# Mutating a minibinder against a transthyretin-like protein

A phenylalanine sat midway along a strand of the target, a transthyretin-like family protein from Onchocercidae, with a second phenylalanine and a leucine just after it. The starting design, an 81-residue minibinder, lay against this stretch.

Target sequence: MRHSYVPVELMIIILMMLVRRNNCATETTKSPYRITVEGRMMCGTKGAYAVLLNTFEEVKYIKYGNMEKGILRTSAFFLSERNGEFSVQGTRYATDHKIYLNITHHCVPNDKRDIQKNCFMQVIHEIKADPRTVLYDLHDVGLETAHYQSPEVKCIDWPYKYPKFHKTVRDDL

Starting binder: MKKLIVNVYDKKTKEHRQFEMEYDPDLSVDEILKEVVKEIEKRFGIKNLNAKIDLGYGMLPDHLAIASSDNYQISLNKVED

The predicted pose of the binder on its target:
């Protein structure tokens, strides 16, 4: 299967393969705690299509002798299916790191909606699961309920532009 | 070249797969997706993936794209060095 038997090219390919193999091994050893968060996003009785889900890890560190809030590291994104189903992976690199699910959705009360704009809410909840948990099933997620509603509604013009990222605020669920 | 995390969700099997790859940040998102699709097809033995970019709400600094086909959803995250 070798394309070339030239010694120099072979040595370069072997060296690149060794580097890639080490990167793959590092890649597998750099993500020891993965969790799949599943469920179905609902707005009332209907599945909520195109809900943006992303998982992120809070990494703690100490700065200037004081405990600081950690850096937020995004693990994955998922866009809910037409029937509201979703499946998104989160990753933690240490047992004492927290993992959160950000939910960006359009299940906005009618009195807060501008029908000529893209109106959405963002809600962030901690996934409180043992690091060895590999599957976390939320079942049906009622976006219209207070737990998944935000006091702020953002409405942006069409066509869509990326909304400004809200800094993650830790939400003690 | 910069690093990209690729997440591949198989809608039929409900399986998640993830890998890192290098990408040229000067390419358009469509050009980057074309390279990502080729890599997915190579690594996982998938034929004619034909993923198209979906319109989604991203977290700007590390979000690049979400793309889908009939059987897969793909998420592309930039990796900070």
């Amino acid at each position: 299967m070798r394309h070339s038997y030239v010694p120099v090219e072979l040595m370069i390919i072997i060296l690149m393969m060794l580097v890639r193999r080490n990167n793959c091994a590092t890649e597998t050893t750099k993500s020891p705690y993965r969790i799949t968060v599943e469920g179905r996003m609902m707005c009332g009785t209907k599945g909520a299509y195109a809900v943006l889900l992303n998982t992120f890890e809070e990494v703690k560190y100490i700065k200037y002798g004081n405990m600081e809030k950690g850096i937020l590291r995004t693990s994955a994104f998922f866009l809910s299916e037409r029937n509201g189903e979703f499946s998104v992976q989160g990753t933690r690199y240490a047992t004492d790191h927290k993992i959160y699910l950000n939910i960006t959705h359009h299940c906005v009360p009618n009195d807060k909606r501008d029908i000529q704009k893209n109106c959405f809410m963002q809600v962030i909840h901690e996934i409180k699961a043992d690091p060895r948990t590999v599957l976390y099933d939320l079942h049906d997620v009622g976006l219209e309920t207070a737990h998944y509603q935000s006091p702020e509604v953002k409405c942006i013009d069409w066509p869509y532009k990326y909304p400004k990222f809200h800094k993650t605020v830790r939400d003690d669920l | 070249m910069k690093k990209l995390i690729v997440n591949v969700y198989d809608k039929k099997t409900k399986e998640h797969r993830q890998f890192e790859m290098e990408y040229d940040p000067d390419l358009s998102v469509d050009e980057i997706l074309k390279e990502v699709v080729k890599e997915i097809e190579k690594r996982f033995g998938i034929k004619n993936l034909n993923a198209k970019i979906d319109l989604g709400y991203g977290m700007l600094p590390d979000h690049l794209a979400i793309a889908s086909s009939d059987n897969y959803q793909i998420s592309l995250n930039k990796v900070e060095d």

Every structure and outcome here was computed, so the verdicts reflect predicted interfaces and not measured affinities. A script chose the binder mutations, and each candidate was built on and compared with the current lead, initially the starting design.

## N7I/Q73R

Binding-wise, N7I/Q73R was predicted to be impaired, and it was dropped. On the binder's first strand, N7 had rested against target A76, which isoleucine only grazed. On the fifth, R73 kept glutamine's contacts with target F78 and L79 and added a salt bridge to E81. However, the binder shifted, breaking hydrogen bonds from its H16 to target S87 and from its S75 to the backbone of target F77. Those losses may have outweighed the new charge pair.

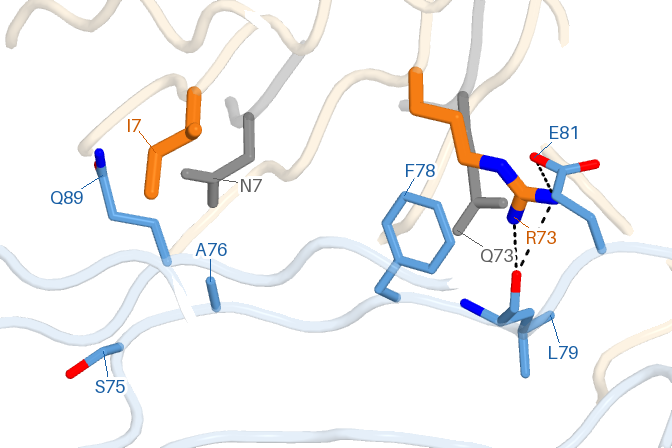
Q73R and N7I near target A76, F78, L79 and E81, with old side chains gray, new ones orange and target residues blue. These views use one predicted model apiece and draw its polar contacts as dashes; the text goes by what most predictions agree on, which may be fewer bonds.

## H16N/G56V

Given H16N/G56V, the candidate was expected to fall far short of the current lead in binding. H16, on the binder's second strand, had hydrogen-bonded to target S87 and lain across S87, V88 and Q89. In a shifted pose, the smaller asparagine kept only the S87 backbone bond and the Q89 contact. Binder loop position 56 hardly met the target before or after, which made the missing histidine ring the likelier cause.

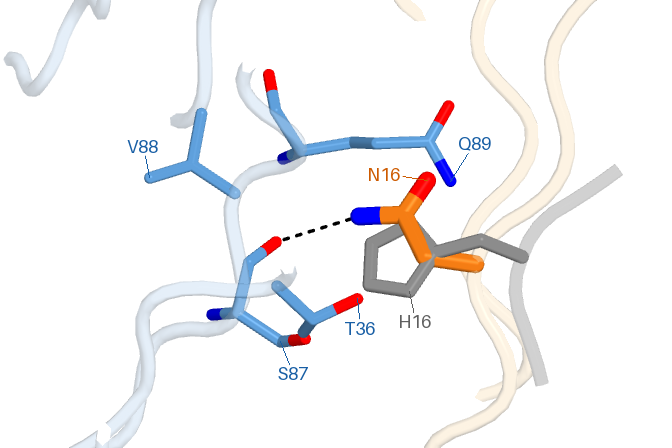
H16N beside target S87, V88 and Q89.

## E20Q/M59W

For E20Q/M59W, expected binding was on par with that of the current lead, which stayed in place. E20Q removed a second-strand negative charge close to target E27, while the loop tryptophan reached target I156, where methionine had found no lasting partner. Both looked chemically sensible, but the binder moved and its Q73 stopped packing against target L79, so gains and losses may have cancelled.

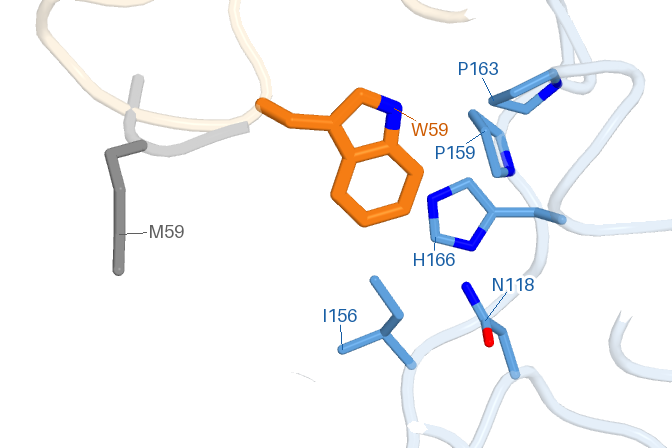
M59W near target I156 and P159, with the old binder laid onto the new pose.

## Q18N/I66M

Modelled binding was impaired by Q18N/I66M. On the binder's second strand, N18 still hydrogen-bonded to target R34 and also reached Q89. On the fourth, M66 covered target F77, F78 and L79 as isoleucine had. The pose changed and binder D62 no longer rested on target T74, but the contacts did not clearly explain the decline.

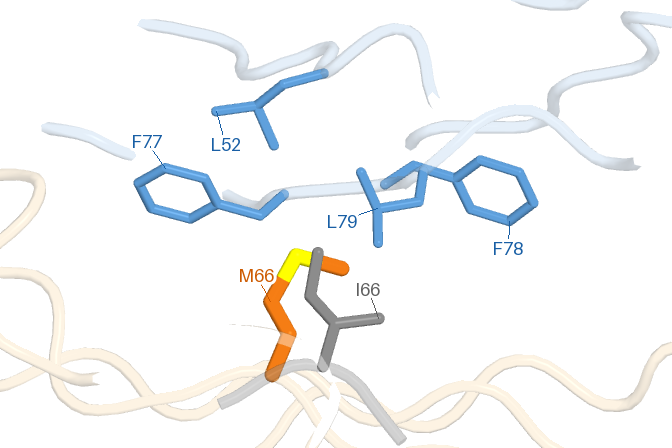
I66M against target F77, F78 and L79.

## G56K/D62Y

With G56K/D62Y, the candidate was expected to roughly equal the current lead in binding, and neither loop mutation was kept. Binder position 56 remained marginal. D62 had touched and hydrogen-bonded to target T74, whereas tyrosine, in a shifted pose, merely brushed target D171. The T74 bond therefore seemed dispensable, at least in this combination.

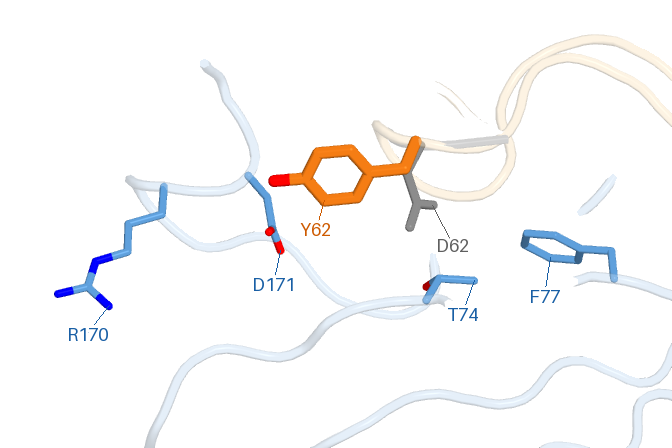
D62Y with target T74, F77, R170 and D171.

## I53V/L60H

For I53V/L60H, binding was predicted to be stronger than the current lead's, and both mutations were carried forward. Position 53, on the binder's third strand, made no sustained target contact either way. In the following loop, H60 settled against target F77, while L60 had had no stable partner.

Nearby, binder L55 gained target W158, and M59 gained L52 and W158, although binder H16 lost its S87 backbone bond and Q73 its L79 packing. A flat histidine ring plausibly suited the phenylalanine, but neither mutation was tested alone.

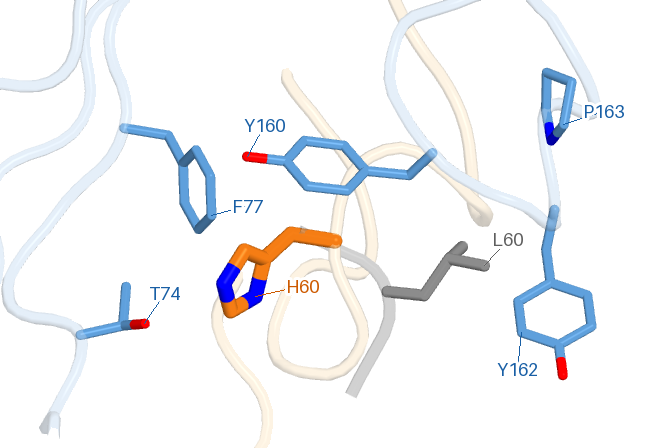
L60H with target T74, F77 and Y162.

## H16Q/Y57W

In binding terms, H16Q/Y57W was predicted to be severely impaired. Binder Q16 bonded to the backbone of target S87 and touched Q89, but gave up histidine's packing against S87 and V88. The loop tryptophan only skimmed target W158, P159 and Y162. The pose moved, parting binder M59 from target W158, and a new salt bridge from binder K14 to target E85 evidently did not compensate. Again, an amide looked a poor substitute for the ring at 16.

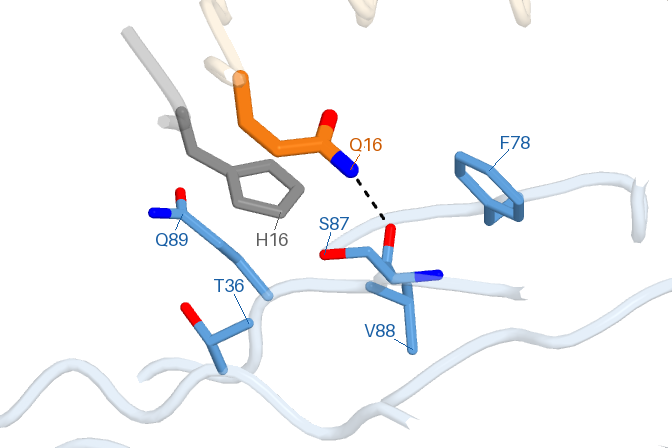
H16Q beside target F78, S87, V88 and Q89.

## Q18F/Y57S

Given Q18F/Y57S, the candidate was expected to fall short of the current lead in binding. Binder F18 leaned on target R34 but could not hydrogen-bond to it as glutamine had, and position 57 had no regular partner as tyrosine or serine. Binder H16 regained its S87 backbone bond but lost target V88, while L55 and M59 both left target W158. The missing R34 bond and thinner hydrophobic packing could each have mattered.

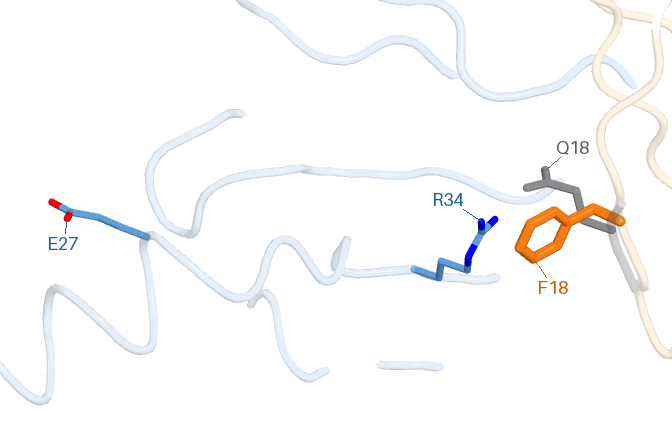
Q18F near target E27 and R34.

## Y57P/M59L

For Y57P/M59L, computed binding was stronger, and this candidate became the current lead. Binder M59 had touched target L52 and W158. Leucine kept both and added F120 and I156, suggesting that its compact, branched shape fitted this hydrophobic patch well. P57 only brushed target Y160, though proline restricts the backbone and might have steadied the loop. The credit belonged to the pair.

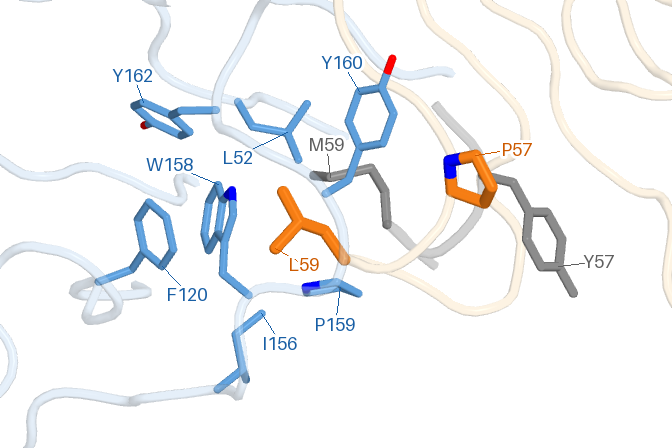
M59L and Y57P among target L52, F120, I156, W158 and Y160.

## K52S/S75R

Binding-wise, K52S/S75R was modelled as impaired. The binder's third-strand position 52 had no persistent target contact in either form. On its fifth strand, R75 preserved serine's interactions with target F77 and added F78. Elsewhere, binder K11 reached target E81, but H16 lost target V88, and the hydrogen bonds from Q18 to target R34 and D62 to target T74 disappeared. The local gain seemed to come at a wider cost.

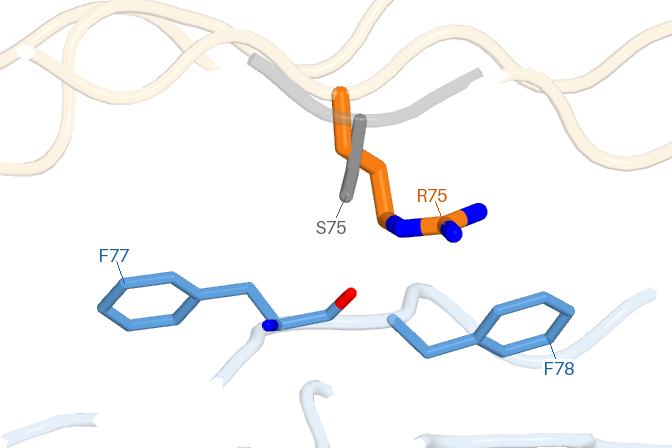
Binder S75R beside target F77 and F78.

## N7M/Q73F

With N7M/Q73F, the candidate was expected to bind far more weakly than the current lead. Binder M7 sat more firmly against target A76 than asparagine had. F73 lay against target F78 and L79 but lost glutamine's hydrogen bonds to the L79 backbone and E81. That was the more obvious suspect, since even a hydrophobic strand has polar backbone groups that need partners.

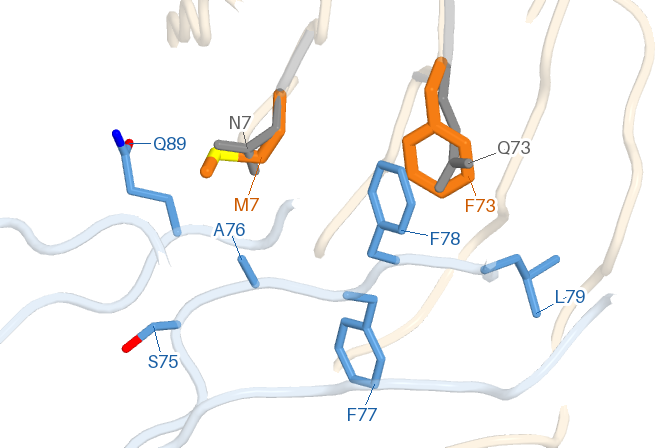
Q73F and N7M near target A76, F78 and L79, with the old binder laid onto the new pose.

## D54Y/L55E

For D54Y/L55E, expected binding was weaker than the current lead's. On the binder's third strand, Y54 turned aspartate's glancing contacts into packing against target Y49 and L79. But L55 had by now been nestled against target L52 and L79, and glutamate, in a shifted pose, only grazed Y160 and Y162. A charge was probably a poor match for those leucines.

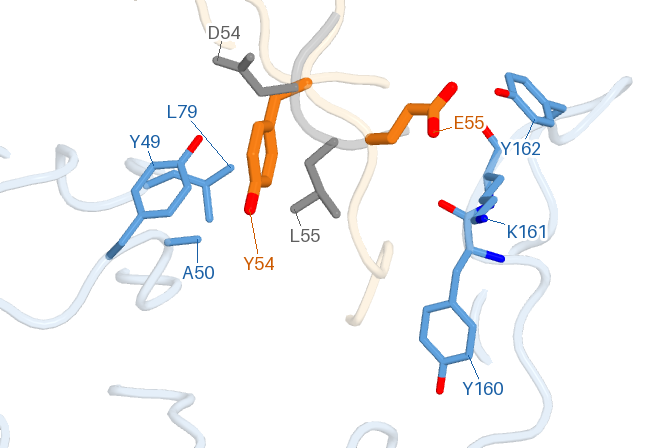
L55E and D54Y near target Y49, L79, Y160 and Y162, with the old binder laid onto the new pose.

## D54L/L55Y

Predicted binding was essentially unchanged by D54L/L55Y, so the current lead stood. Binder L54 took up target L79 and Y55 held target L52, sharing the work L55 had done, although the pose moved and binder L59 lost L52. Alongside the previous candidate, this suggested that keeping both target leucines covered mattered more than which residue did it.

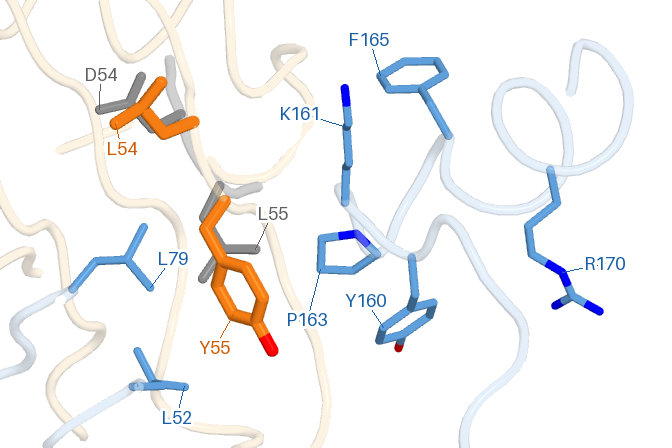
L55Y and D54L with target L52, L79 and Y160.

## H16R/L59Y

Given H16R/L59Y, the candidate was expected to trail the current lead in binding. Binder R16 kept the hydrogen bonds to target S87 but packed only against V88. Y59 traded target F120 and W158 for F77 and T104, and hydrogen-bonded to T104 and Q122, while binder S75 lost its packing against F77. New hydrogen bonds must pay for displacing water, and these may not have made up for the lost packing.

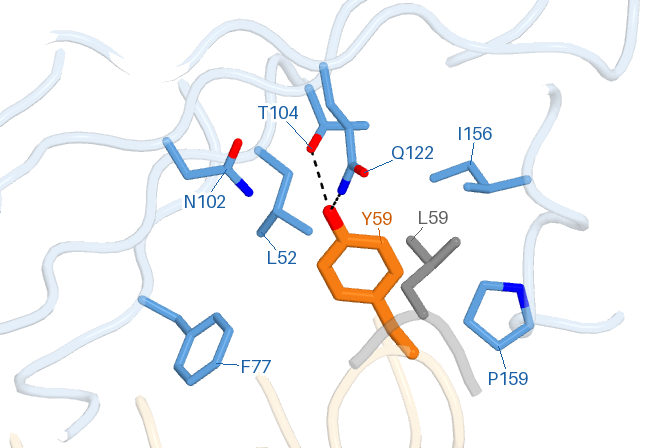
L59Y among target L52, F77, T104, Q122 and I156.

## H63L/N77R

For H63L/N77R, binding was predicted to be stronger than the current lead's, and both mutations were kept. Binder H63, in a loop, and N77, on the fifth strand, had each touched only target F77. Both replacements retained it. Leucine added target L52, a natural hydrophobic partner, while the long arginine stretched across target T74 and S75 and hydrogen-bonded to the latter's backbone.

As the pose adjusted, binder K11 met target E81 and D62 met F77. Binder H16 lost V88, I66 lost F77, and binder S75 lost its bond to the F77 backbone. The broader reach of the new pair apparently outweighed these losses.

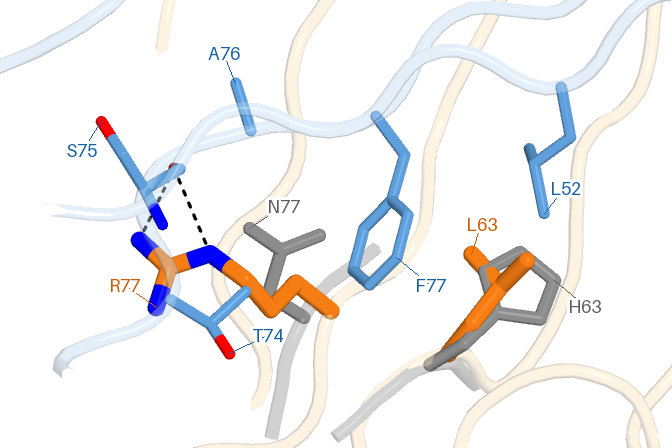
N77R and H63L against target L52, T74, S75 and F77.

## The final design

This last candidate was the best overall, carrying I53V/Y57P/M59L/L60H/H63L/N77R. It was predicted to bind far better than the start, with a confidently modelled interface.

Final binder: MKKLIVNVYDKKTKEHRQFEMEYDPDLSVDEILKEVVKEIEKRFGIKNLNAKVDLGPGLHPDLLAIASSDNYQISLRKVED

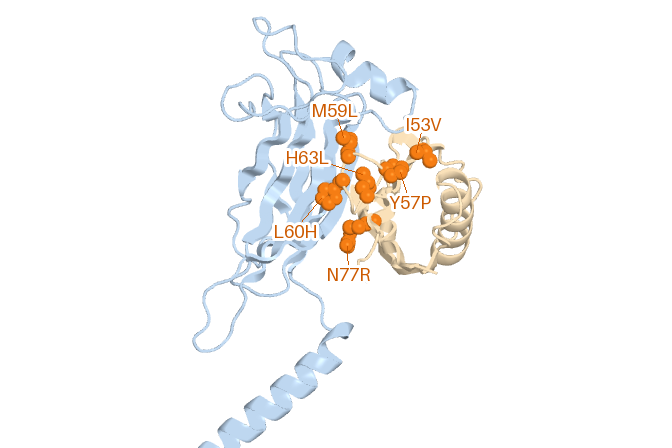
The whole final complex, with the target pale blue, the binder pale orange and side chains that differ from the start as orange spheres.

## What this target wanted

The predictions favored surrounding target F77 and covering the hydrophobic surface around L52, L79 and F120. On the binder, that meant a histidine ring at 60, leucines at 59 and 63, and an arginine at 77 long enough to reach the target backbone. Binder L55 and I66 covered L79, and Y9 lay against F78 and S87. Because mutations came in pairs, each individual preference remained an inference.

They also favored keeping the binder's polar anchors: histidine at 16, which both packed and hydrogen-bonded at target S87, and glutamine at 73, bonded to the target's L79 backbone and E81. Binder K11 supplied a salt bridge to that same glutamate.

Every candidate that replaced H16 or Q73 was predicted to bind worse, as were those that replaced Q18 or put a negative charge at 55. Those were the changes to avoid, along with larger side chains whose new contacts came at the expense of established hydrogen bonds along the target's strands.